Researcher: The target is a Panacea domain-containing protein from Cyanophyceae: MKARYREEKAVQVAALLLEKEGGSMNYTKLIKLMYVIEQRSIINRGLPVTFDNLYSLPNGPILSSTLNNINGQTYFSGSKLWSQFIVKSEHDQYAVNLIKKPGIGKLSRAEITLINAVYQELGDMTYHQLIEWVHDPVNVPEWQDPNGSSIPIKIEDILSKAGYSDDYIVDFLDELESLEVASEYFTVSC

The starting design is a 64-residue minibinder: QRSEAERVFYALFRRYLRALNDGGDMTEEELAELEQYLYRIGRPTLTREQIDRLEDEARRRRRR

Predicted starting complex, target first:
């Protein structure tokens, strides 16, 4: 298990959200829902879902690899997996459509439960309402006004704002680092 | 060295125990991958008795 971007999970999270929305969703709404899923997984489960890179943008937090996949902007065109299942709508340039179901086999039961709970709470909101919701410091205290740019959101900031001790945060980061070390050190071709 | 390998082992073992306590926290594929990491790290530096003891302790904590 790697401690870096898990595109298969990201595709399945997005696809499950799209299925709940009837197969099409405004991509700003999709990004905000996926951010909340990631945030709550970090806070409540002690583990990210997608391991995406998180940023504060003027319109709220985002997941950078997922946003790049939606926009089709990859340096190496490495988003072939994403585009097999999710594409921009021809009808609405601000929506994405599910064109093929990827299944849920890369998602744990806990992850599926979390996705369902977030959509039940926030899924009836418009993207405008979600933008307001994620700017409320009660909901996303780790967001910082980037003054027209972007600011990385660190996992330790999410945990600190959620009230976890420095010792817990150190242990959390040590677990993630250990996953990375083990995956790099013991991922040998056989 | 030995202390780095032990730190990595205990960090991953803590994660693994959490996953066992919270049924459905990880996929079967993810759990199997963690198990492979733990065995590869632990076998060069830990005895079978030490590994068995850690596994037994994990099962007891799970059942509360």
């Amino acid at each position: 298990m790697k401690a870096r971007y898990r595109e298969e999970k990201a595709v399945q999270v997005a696809a499950l959200l799209l299925e709940k929305e009837g197969g099409s969703m405004n991509y700003t709404k999709l990004i905000k829902l996926m951010y909340v899923i990631e945030q709550r997984s970090i806070i409540n489960r002690g583990l990210p879902v997608t391991f995406d890179n998180l940023y504060s943008l003027p319109n709220g937090p985002i997941l950078s690899s997922t946003l790049n996949n939606i926009n089709g902007q990859t340096y190496f065109s490495g988003s072939k997996l994403w585009s097999q299942f999710i594409v921009k709508s021809e009808h609405d340039q601000y929506a994405v459509n599910l064109i093929k179901k990827p299944g849920i086999g890369k998602l744990s039961r806990a992850e599926i439960t979390l996705i369902n709970a977030v959509y039940q709470e926030l899924g009836d909101m418009t993207y405008h309402q979600l933008i307001e919701w994620v700017h409320d410091p009660v909901n996303v205290p780790e967001w910082q006004d980037p003054n027209g740019s972007s600011i990385p959101i660190k996992i330790e900031d999410i945990l600190s704002k959620a009230g976890y001790s420095d010792d817990y945060i150190v242990d959390f980061l040590d677990e993630l680092e250990s996953l990375e070390v083990a995956s790099e050190y013991f991922t040998v071709s056989c | 060295q030995r202390s780095e390998a032990e730190r990595v082992f205990y960090a991953l073992f803590r994660r693994y125990l959490r996953a066992l306590n919270d049924g459905g926290d990880m996929t079967e594929e993810e759990l199997a991958e963690l198990e492979q990491y733990l065995y590869r790290i632990g076998r060069p530096t830990l005895t079978r008795e030490q590994i068995d003891r850690l596994e037994d302790e994990a099962r007891r904590r799970r059942r509360r």

Where does it sit?

Modeller: Binder helix 1 lies along the target's D174–V181. The following loop meets target R45 and S108, and helix 2 reaches target M1, R6, K9 and F186. These structures and all the outcomes are computed, not measured, and may be mistaken.

Researcher: What does R14→M/D25→L/R40→F do?

Modeller: It scores far below the start. Binder R14 loses its salt bridge to target E175, loop residue D25 its bridge to target R45, and R40 its hydrogen bond to the target's F186 backbone. Hydrophobic side chains cannot replace those polar links.

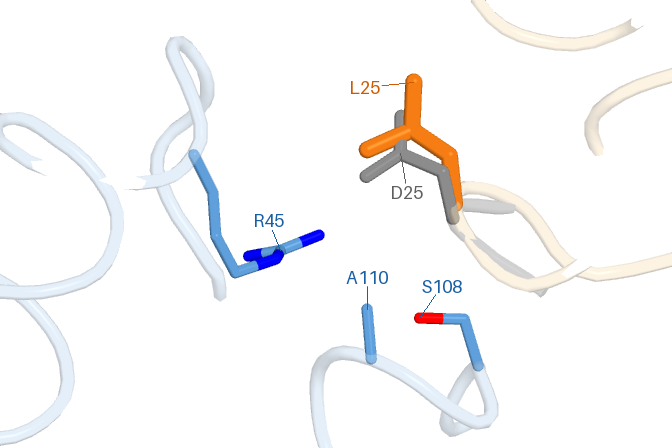
D25→L near target R45, S108 and A110, with the old side chain gray, the new one orange and target residues blue. Here and below, any dashes link polar atoms that lie close in one sampled model; some don't hold up in repeat predictions, and the text doesn't count them.

Researcher: And just D25→L/R40→F?

Modeller: That is inferior to the start by the score, though less severely. Binder L25 rests against target R45, and F40 against Y185 and F186. Only position 14 differs from the previous step, suggesting that its arginine helps in this setting.

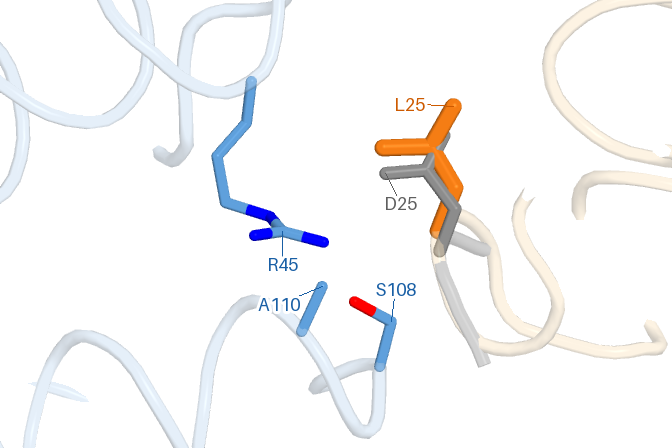
D25→L beside target R45, S108 and A110.

Researcher: What about V8→T/A11→G/D25→L?

Modeller: It is predicted to destabilize the complex greatly. In the start, binder V8 touches target S178 and V181, and A11 touches D174 and E175. The variant cannot be placed reliably, so contacts offer no explanation.

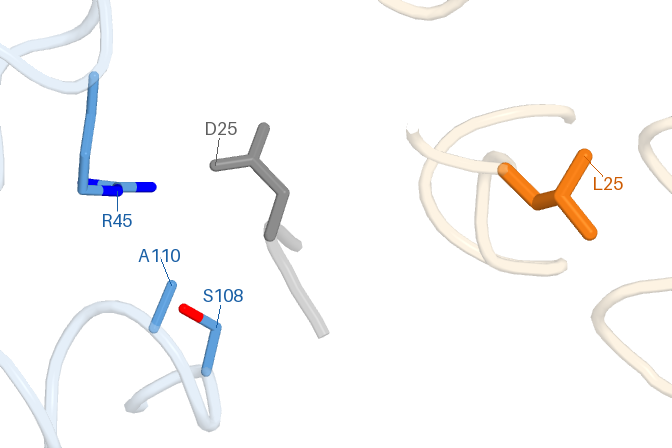
D25→L overlaid on the earlier pose, near target R45, S108 and A110.

Researcher: R15→I/D25→L?

Modeller: This pair scores above the start and becomes the best design so far. In helix 1, R15 hydrogen-bonded to the target's backbone but sat near the like-charged R45. In a shifted pose, I15 nestles against target E175 and L179, while L25 keeps the backbone bonds to R45 and S108. Less repulsion and more nonpolar contact may explain the gain, though neither mutation is isolated.

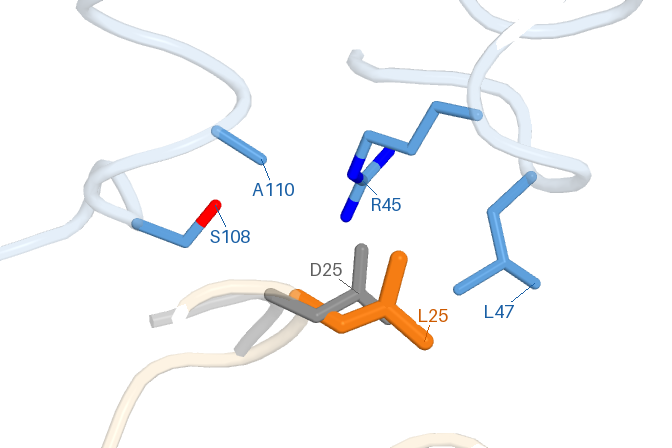
D25→L among target R45, L47, S108 and A110.

Researcher: Building on that, E30→K/R61→T?

Modeller: The change is computed to be highly unfavorable, with no dependable pose. Binder E30, in helix 2, paired with target R6 and K9, which would probably repel a lysine. However, R61 in helix 3 touched target Y168 and may share the blame.

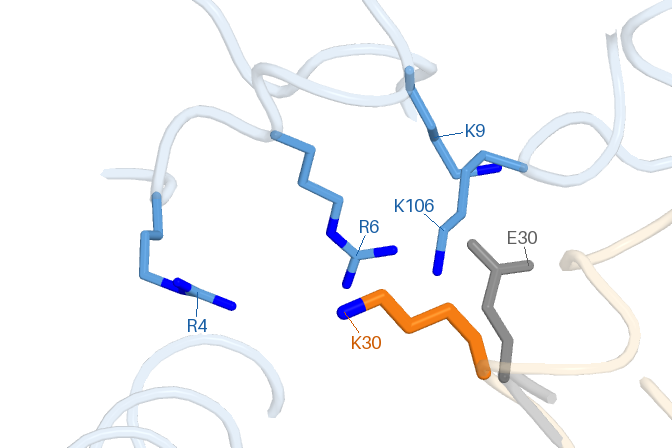
E30→K overlaid on the earlier pose, near target R4, R6, K9 and K106.

Researcher: How does Y37→N/E57→K/R64→I fare?

Modeller: It scores well below the best design so far. In helix 2, Y37 covered target A182, Y185 and F186, whereas N37 only hydrogen-bonds to the Y185 backbone. Binder E57 was near target D171 and R64 touched Y164; neither replacement holds a contact. The pose shifts too, leaving the cause uncertain.

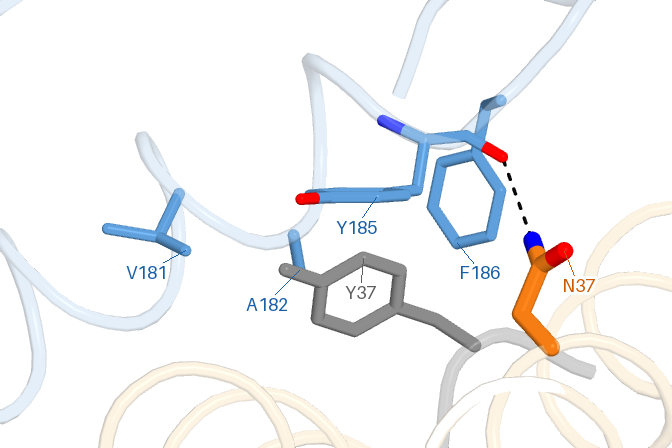
Y37→N near target V181, A182, Y185 and F186.

Researcher: L12→K/G24→S/E57→K?

Modeller: By the score, it is far inferior. In helix 1, K12 keeps leucine's contact with target S178 but loses L179, perhaps because a charge suits that nonpolar spot poorly. S24 retains the loop's backbone bonds to target S108 and A110, but its neighbour L25 lets go of R45. K57 again finds no lasting partner.

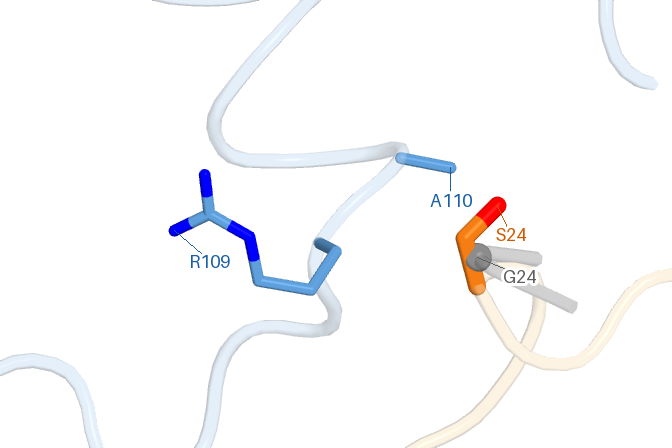
G24→S beside target R109 and A110.

Researcher: What happens with G23→P/M26→L/Y37→A?

Modeller: It is predicted to stabilize the complex, and all three mutations carry forward. In the loop, P23 only grazes target R109, as glycine did, while L26 trades a faint contact with S108 for one with M1. A37 retains only target F186, so a ring there is dispensable. Elsewhere, binder R7 gains salt bridges to target D174 and E177. Any of these changes might contribute.

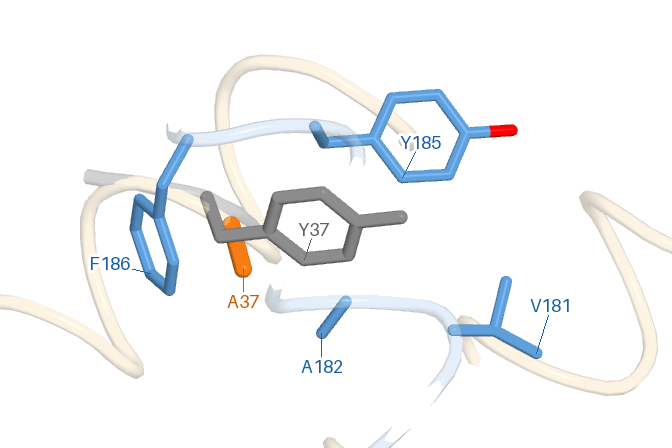
Y37→A near target V181, A182, Y185 and F186.

Researcher: From there, R40→F/R53→A?

Modeller: It scores level with the best design so far and is not kept. Binder F40 leans on target Y185 where arginine bonded to its backbone, possibly an even trade. Position 53, in helix 3, has no persistent contact either way.

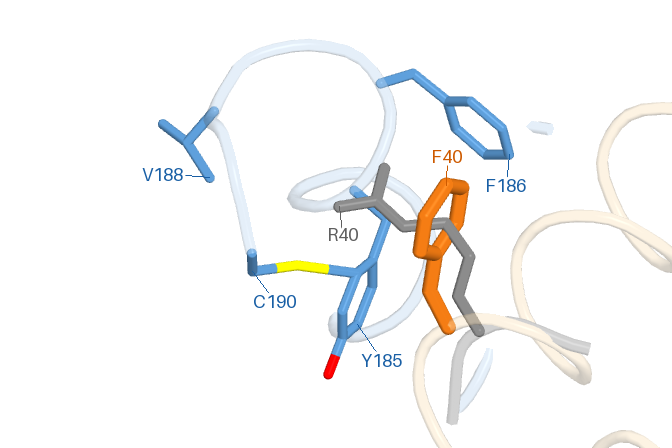
R40→F near target Y185, F186, V188 and C190.

Researcher: L12→Y/E30→V?

Modeller: This is computed to be strongly unfavorable, and the binder's placement becomes uncertain. Tyrosine may be too bulky where L12 fitted against target S178, L179 and A182, and valine cannot make E30's salt bridges to R6 and K9. Either could be responsible.

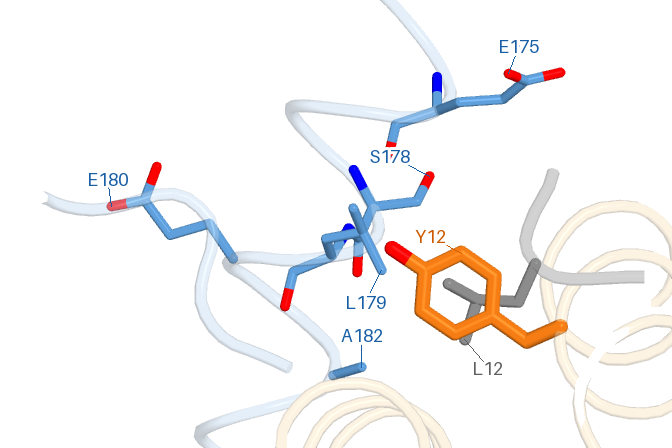
L12→Y overlaid on the earlier pose, near target E175, S178, L179 and A182.

Researcher: And E4→F/E30→D?

Modeller: The score hardly moves, so neither is adopted. In helix 1, F4 settles against target V181, which glutamate only brushed. D30 loses contact with target M1 but still pairs with R6 and K9, suggesting that charge matters more there than length.

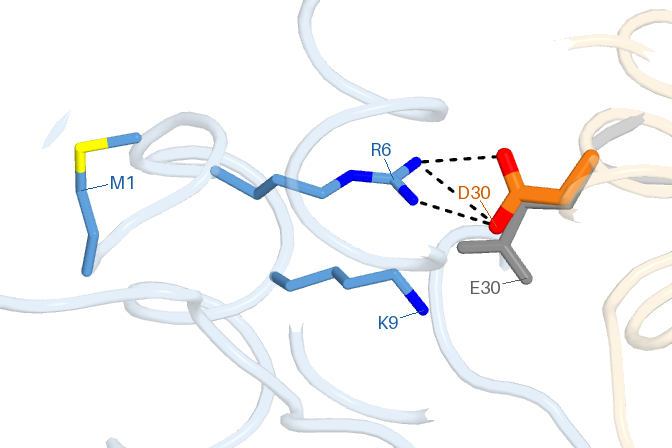
E30→D with target M1, R6 and K9.

Researcher: What of A11→G/R14→M/R40→F?

Modeller: It is computed to be neutral, leaving the best design so far unchanged. Binder G11 has little of alanine's contact with target D174 and E175, and F40 moves from Y185 to F186. M14 touches E175 but gives up salt bridges to D171, D174 and E175. The contacts don't explain this tolerance; R14's value seems to depend on context.

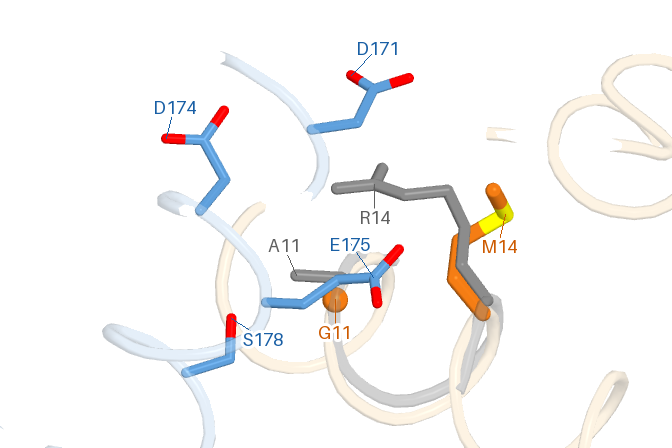
R14→M and A11→G facing target D171, D174, E175 and S178.

Researcher: V8→T/N21→A/R53→A?

Modeller: It scores about the same and is set aside. Binder T8, branched like valine, keeps touching target S178 and V181, while positions 21 and 53 stay off the interface. Binder R7's salt bridges vanish without evident cost.

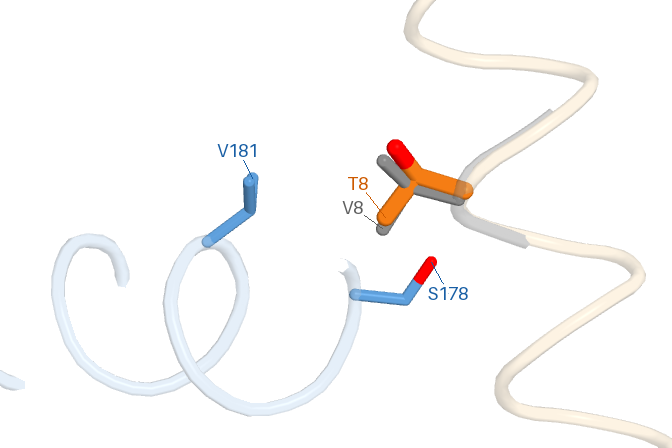
V8→T against target S178 and V181.

Researcher: T27→S/R40→Y?

Modeller: No real change in stability is predicted, so it is not retained. In the loop, the smaller S27 keeps target S108 but loses L107. Y40 swaps a backbone bond for a nonpolar contact with target Y185, much as phenylalanine does.

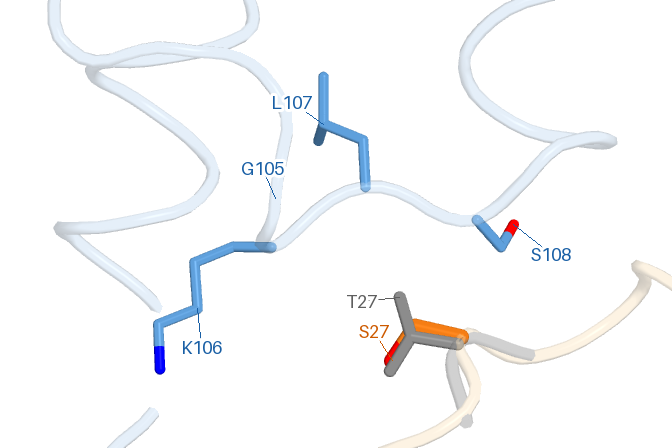
T27→S near target G105, K106, L107 and S108.

Researcher: R18→Y/E33→A?

Modeller: That is predicted to destabilize the complex substantially. In helix 1, R18 linked the target's G46 backbone with E175; Y18 reaches only E175, with a hydrogen bond replacing the salt bridge, and the pose shifts. In helix 2, A33 still touches target F186 but loses the bond to the M1 backbone. That bond also disappears harmlessly in the previous step, making R18's loss the likelier cause.

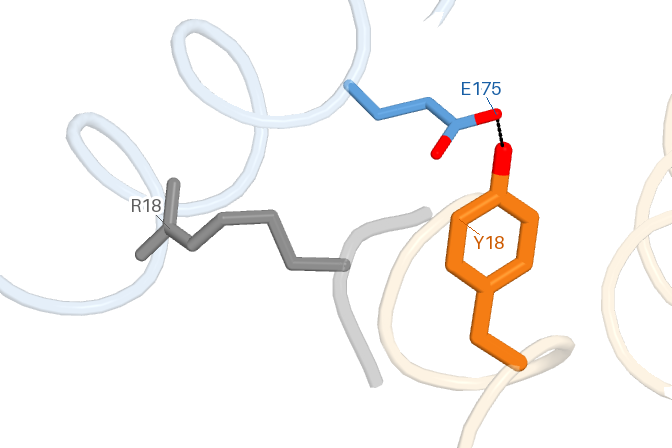
R18→Y beside target E175, with the old binder overlaid on the new pose.

Researcher: L26→I/E33→I?

Modeller: It is comparable by the score and is not taken up. Binder I26 leaves target M1 and only skims R45, L47 and S108. I33 keeps F186 without the M1 bond, again suggesting that bond is optional.

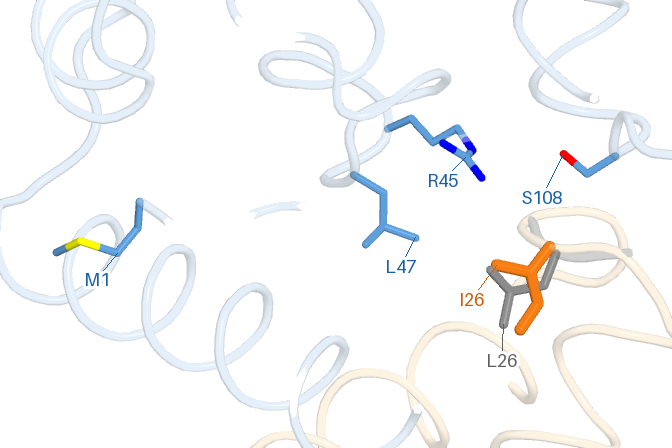
L26→I near target M1, R45, L47 and S108.

Researcher: Which design is best overall?

Modeller: The one carrying R15→I/G23→P/D25→L/M26→L/Y37→A, which scores far above the start and has a confidently modelled interface: QRSEAERVFYALFRIYLRALNDPGLLTEEELAELEQALYRIGRPTLTREQIDRLEDEARRRRRR

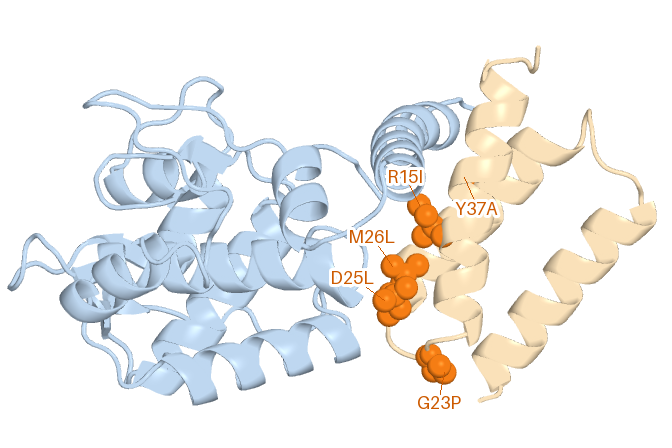
The final complex, with the target pale blue, the binder pale orange and side chains differing from the start as orange spheres.

Researcher: So what does this target want from a binder?

Modeller: The predictions favor a nonpolar face on binder helix 1, with L12 and I15 against target L179 and a small branched residue at 8 against V181. They favor R18 linking target G46 and E175, a loop whose backbone at 24 and 25 bonds to S108, and an acid at 30 facing R6 and K9. Binder R7 and R14 complement the target's acidic patch, though their salt bridges can be spared. Near target Y185 and F186, alanine suffices at 37, and 40 accepts arginine or an aromatic.

The predictions argue against lysine or tyrosine at 12, tyrosine at 18, and losing the negative charge at 30. Each of those comes with other mutations, so the individual preferences remain inferences.